The starting design is a 72-residue helical minibinder, and its target is an RlpA-like double-psi beta-barrel domain-containing protein from Meloidogyne.

Target sequence: MIYTFLILLSIFGYTIEETKVVSPAFTNAQTCLKEENTNGPIYAQLNKEIQNGHFTMYGRAEKQGRGACGFDINTPDMSAAVSGSLFNNSAKWPESCLPDKRTVANDPVCMSKCVQVTYKGNTLTVPINNMCGGCAIDHVDFTDQAFLWLEPGGYTVGDAKGATIKYVRC

Starting design: MYTYKELYEIFKKALKKEEKKDPNIIKKFKELKRKGEAEEYNGLLIKVAKKNNLKELVEMIEKGEITEAFLF

All structures and effects on binding described here come from computational prediction, not laboratory measurement.

The binder's first helix lays Y4, K5 and Y8 around target M131. Binder K33 forms a salt bridge with target D141, while binder A38 and E39 meet the target's G59–E62 loop. The binder's tail runs past target Y58 and ends in backbone hydrogen bonds from F70 and L71 to target G133 and G134. Each new design is compared with the incumbent, the best so far.

## Design 1: the first helix

Is Y4→F positive, negative or null for predicted affinity? Positive, most likely. Phenylalanine packs against target G67, A68 and M131 just as tyrosine does, so this largely nonpolar patch probably has no use for a hydroxyl. Elsewhere, binder K5 gains a hydrogen bond to target N89, while binder A38 and E65 lose some packing. This design becomes the incumbent.

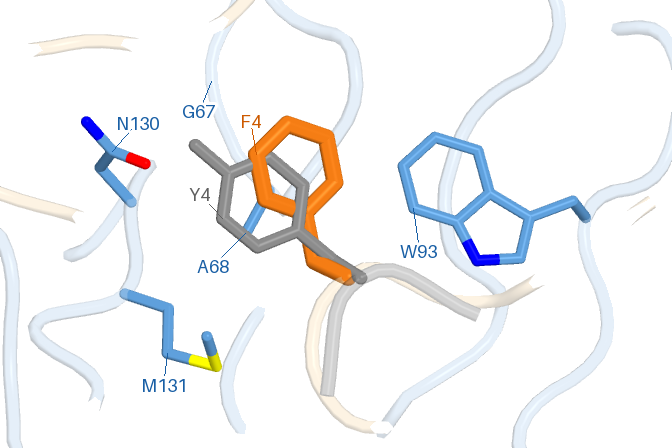
Binder Y4→F near target G67, A68 and M131, with the old side chain gray, the new one orange and target residues blue. Only one of the repeated predictions is pictured each time, with dashes for its possible hydrogen bonds; the text counts only contacts that most of the models share.

## Design 2: helix and tail

Does K5→E + E68→D improve predicted binding, or is it a liability? It is a large liability. Binder K5 hydrogen-bonds to target N89 and the backbone of G84 and F87, whereas glutamate merely rests against N89. Binder D68 keeps the bond to target G59 and adds a backbone bond to target E62, but sits near that residue's negative charge. Either substitution could contribute, and neither is kept.

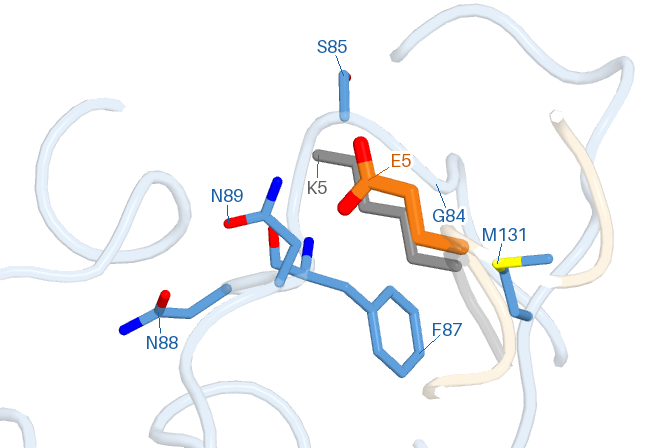
Binder K5→E near target G84, F87 and N89.

## Design 3: both ends

Is T3→S + A69→S expected to make a weaker binder? No, a stronger one. Binder S69 keeps alanine's packing on target Y58 and adds a hydrogen bond to target D141, whose carboxylate suits a hydroxyl. Binder position 3 only grazes the target with either side chain. The new bond is a plausible explanation, though the substitutions are not tested apart. Both join the incumbent.

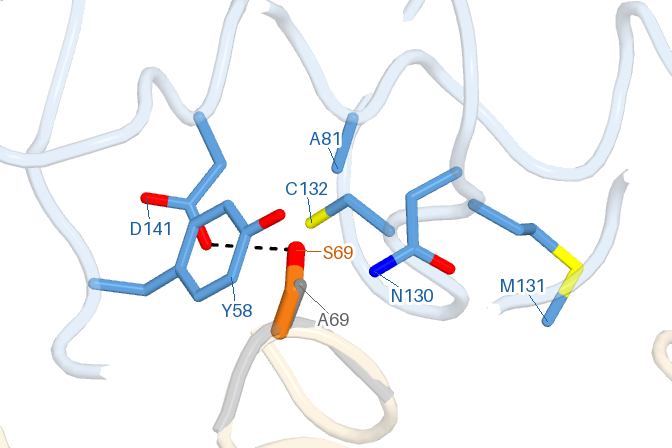
Binder A69→S near target Y58 and D141.

## Design 4: positions 2 and 39

Does Y2→K + E39→D reduce the modelled hold on the target? No, the hold becomes firmer. Binder K2 brushes target W93, where tyrosine has no steady contact, and binder M1 gains a backbone hydrogen bond to W93. Binder D39 gives up packing on target A61 but still bonds to the backbone of target E62, close to its like charge. The credit cannot be divided, and both substitutions carry forward.

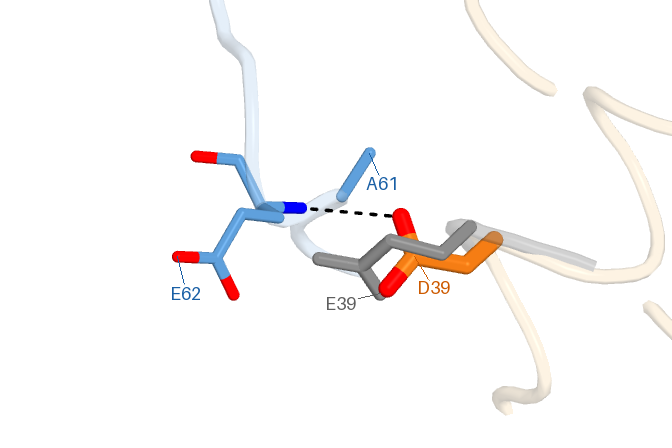
Binder E39→D near target A61 and E62.

## Design 5: acidic side chains

How does the binder's D39→A + E62→S rate for predicted affinity? Negative, most likely. Alanine removes the like-charge pairing with target E62, but also the hydrogen bond to its backbone. The binder's own E62 only skims target K63, and serine has no steady contact. Binder E68 gains a salt bridge to K63, but binder A38, G64 and E65 lose contacts. The bond from position 39 may be worth the repulsion. The incumbent stays.

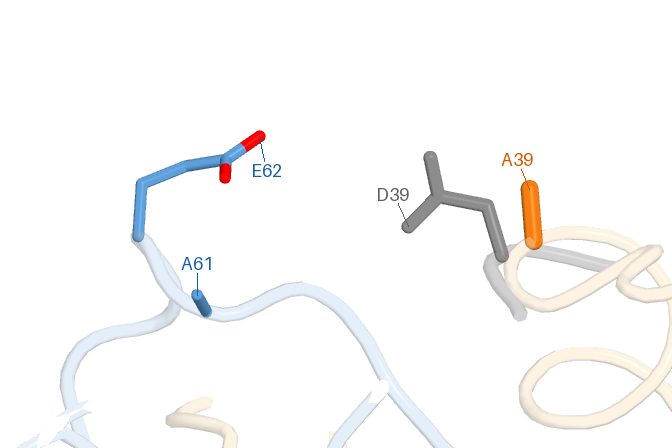
Binder D39→A near target A61 and E62.

## Design 6: position 5

Does K5→E alone help or hurt predicted binding? It hurts greatly. Glutamate packs on target G84 and N89, but lysine's hydrogen bonds to G84, F87 and N89 vanish. Lysine probably donates them to oxygen atoms in the target, which a carboxylate cannot do. This substitution could by itself account for the outcome of design 2, and K5 stays.

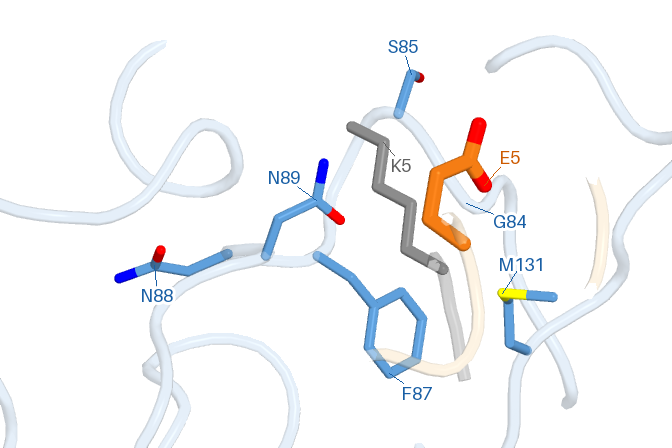
Binder K5→E near target G84, F87 and N89.

## Design 7: the third helix

Does A38→Q make this a weaker binder in the prediction? Yes, weaker. Alanine packs on target G59 and A61. Glutamine adds a hydrogen bond to the G59 backbone but leaves A61, and binder G64 and E65 lose their contacts with target G65. A small side chain seems to let this loop sit closer, so the incumbent keeps A38.

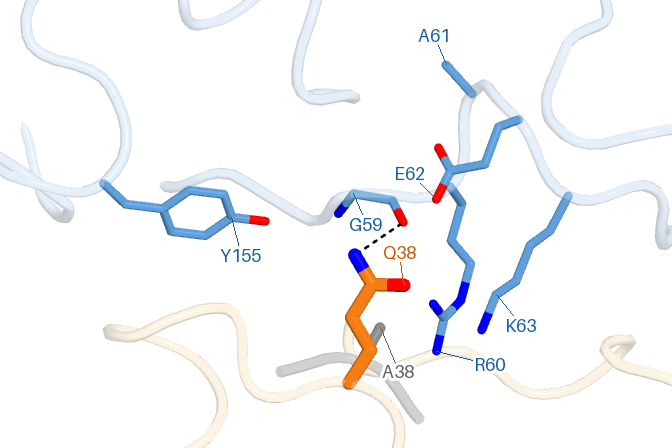
Binder A38→Q near target G59, R60 and A61.

## Design 8: along the tail

Does E65→D + F70→L loosen the predicted hold? No, it is about the same. Binder D65 trades packing on target G65 and R66 for a hydrogen bond to the R66 backbone. Binder L70 loses phenylalanine's packing on target M131 but keeps the backbone bond to G133. Both positions may be tolerant, or the effects may cancel. The incumbent stands.

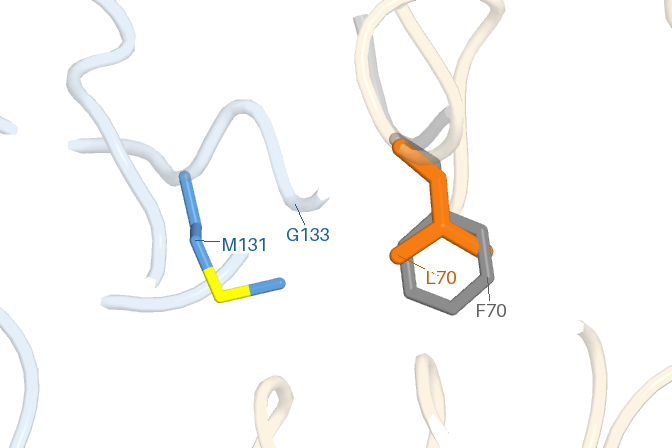
Binder F70→L near target M131 and G133.

## Design 9: positions 34 and 72

Is R34→W + F72→V positive, negative or null for predicted affinity? Strongly negative, most likely. Binder R34 only grazes target Y155, whereas tryptophan packs on target G158 and D159. Binder position 72 lightly touches the area around target C132, G134 and C135 with either side chain. Binder M1, S3 and G64 lose contacts, but the local changes do not explain so large a drop. Neither substitution is kept.

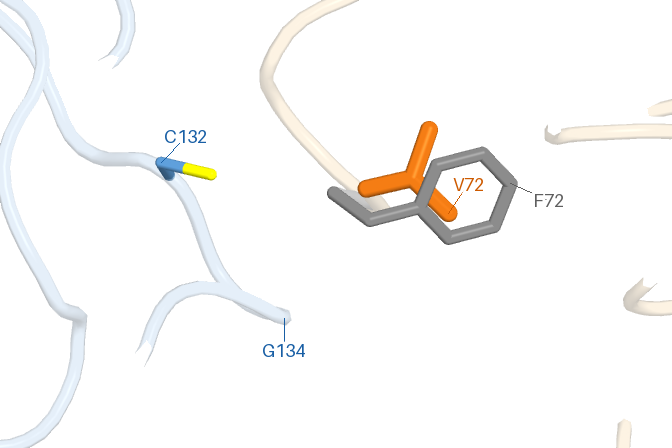
Binder F72→V near target C132 and G134.

## Design 10: positions 3 and 34

Is S3→L + R34→K a predicted improvement or a liability? A large liability. In the incumbent, binder S3 hydrogen-bonds to the backbone of target N89. Leucine packs on target N89, A91 and W93 without that bond, and binder K5 also loses its bond to N89. Binder K34 grazes target Y155 as arginine does. Leucine may disturb the polar contacts, although lysine cannot be cleared. The incumbent remains.

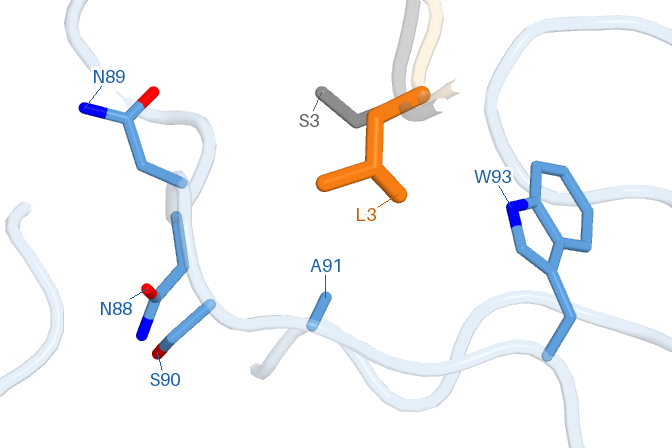
Binder S3→L near target N89, S90, A91 and W93.

## Design 11: position 8

Is Y8→L expected to weaken the binder? Yes, it comes out weaker. Leucine packs on the same target residues, M131 and G133. The binder's tail gains hydrogen bonds, but binder M1 loses its bond to target W93, and binder S3 and E6 lose their packing on target S90. Tyrosine's broad ring may seat the first helix better, and it is retained.

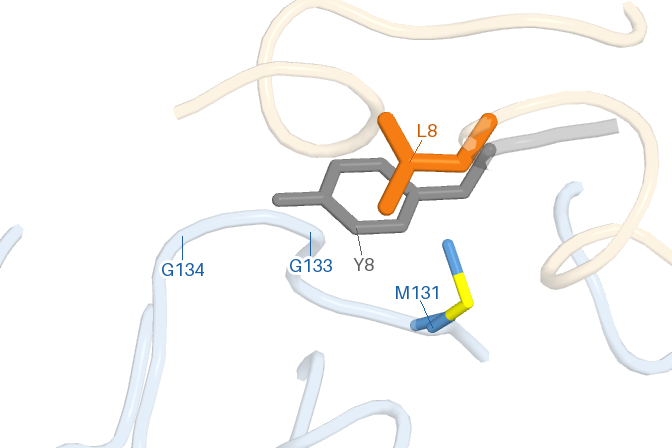
Binder Y8→L near target M131, G133 and G134.

## Design 12: aromatic positions

Does F4→Y + Y8→K reduce the modelled hold? Yes, sharply, and the prediction no longer places the binder reliably. In the incumbent, both rings pack on target M131. The starting design docks with Y4, so suspicion falls on the charge that K8 would bring to this nonpolar surface, though it is not tested alone. Both substitutions are dropped.

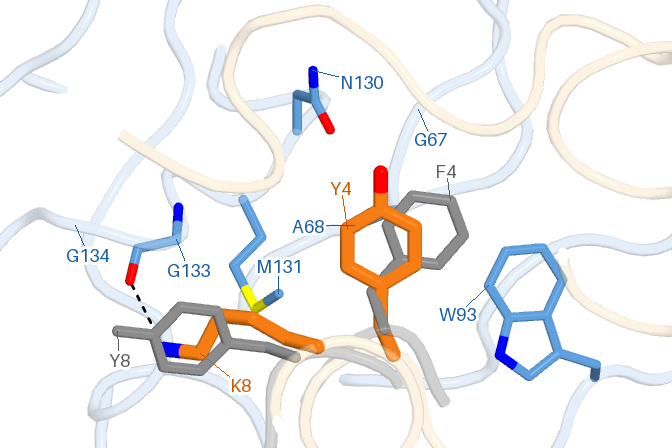
Binder F4→Y + Y8→K near target G67, A68, M131 and G133.

## Design 13: near the N-terminus

How does S3→K + K5→E rate for predicted affinity? Strongly negative, most likely. Binder K3 has no steady contact, and binder E5 barely reaches target G84, N89 and M131. The hydrogen bonds from both positions disappear, as does binder Y8's packing on M131. A lysine at position 3 evidently does not replace the one at position 5. The incumbent is unchanged.

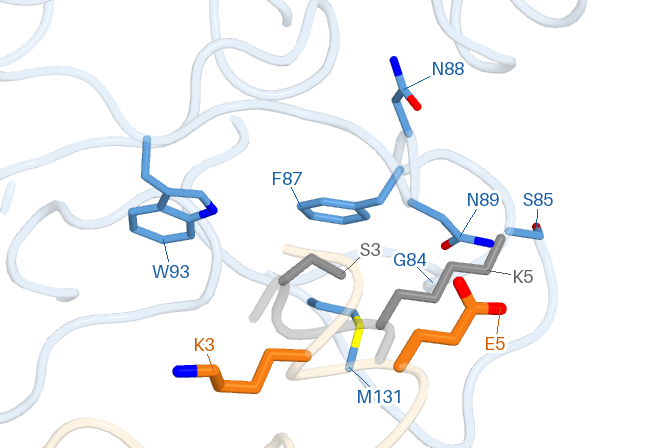
Binder S3→K + K5→E near target G84, F87 and N89.

## Design 14: position 71

Does L71→S improve predicted binding or impair it? It impairs it greatly. Serine keeps the backbone bond to target G134, adds one to G133 and packs on C132. However, the binder shifts, and binder M1, S3 and K5 lose contacts. Leucine's side chain has no steady target contact, so it may matter by shaping the binder itself. L71 stays.

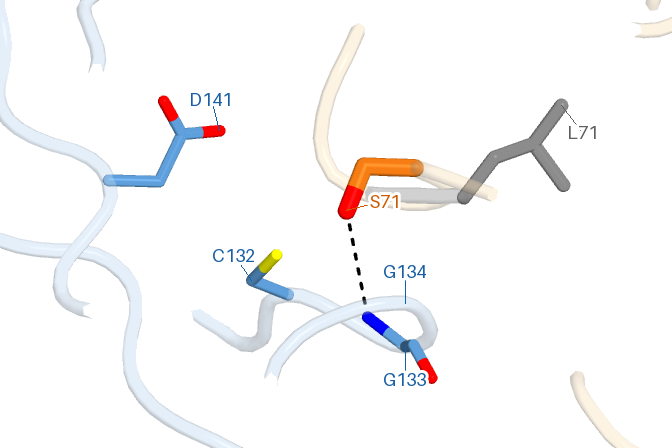
Binder L71→S near target C132, G133 and G134.

## Design 15: position 68

Does E68→V give a weaker binder in the prediction? Yes, weaker. Valine still packs on target Y58 but loses the hydrogen bond to the backbone of target G59. Its nonpolar side chain cannot accept such a bond, which probably explains the decline. The incumbent keeps E68.

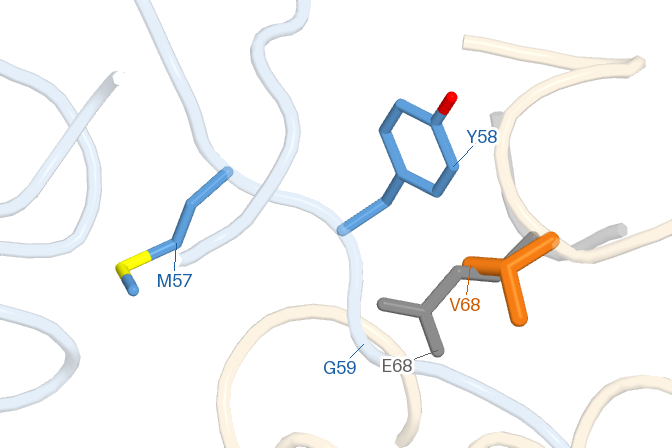
Binder E68→V near target Y58 and G59.

## Design 16: positions 35 and 65

Does K35→L + E65→Y lessen the predicted hold? Yes, the hold is reduced. Binder position 35 trades a faint touch on target Y155 for one on target R60. Binder Y65 goes beyond glutamate's packing on target G65 and R66, hydrogen-bonding to R66 and T103 and packing on G70 and W93. Meanwhile, binder M1, S3 and F4 lose some contacts. The ring may crowd the binder's N-terminal region, though neither substitution is isolated. Neither is kept.

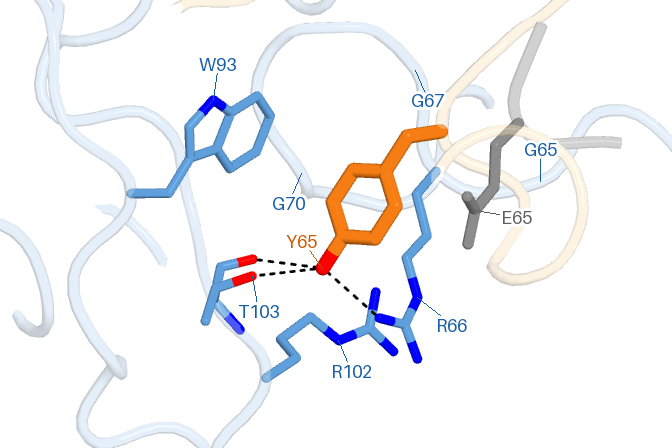
Binder E65→Y near target R66, G70, W93 and T103.

## The resulting design

The best overall is design 4, carrying Y2→K + T3→S + Y4→F + E39→D + A69→S. It is predicted to bind far better than the starting design, with a confidently modelled interface.

Final sequence: MKSFKELYEIFKKALKKEEKKDPNIIKKFKELKRKGEADEYNGLLIKVAKKNNLKELVEMIEKGEITESFLF

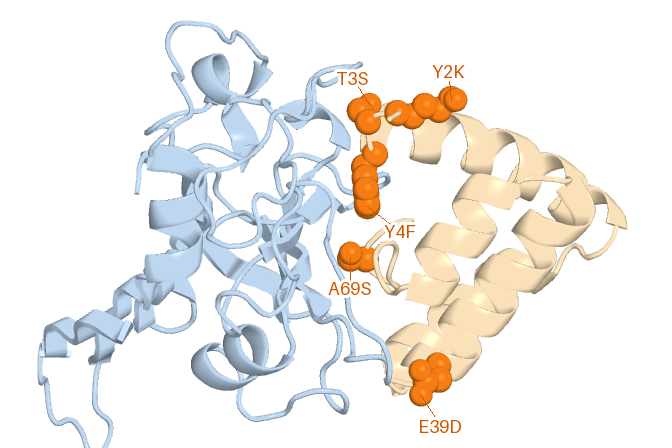
The whole final complex, with the target pale blue, the binder pale orange and side chains that differ from the start as orange spheres.

## What this target wants

The predictions favor a first helix with phenylalanine at position 4 and tyrosine at 8, both against target M131, and lysine at 5 to bond with target G84, F87 and N89. They also favor a small alanine at 38 and a hydrogen-bond acceptor at 68 for the target's G59 loop.

Serines at 3 and 69, lysine at 2 and aspartate at 39 belong to favored pairs, so their individual worth is less certain, and S69's bond to target D141 is absent from the final model. Binder K33's salt bridge to D141 and the tail's backbone bonds to target G133 and G134 persist from start to finish, though K33 is never varied.

Above all, the predictions disfavor glutamate at binder position 5 and serine in place of L71. They also argue against glutamine at 38, valine at 68 and losing the ring at 8. Extra local contacts are no guarantee of better predicted binding when the rest of the interface gives way.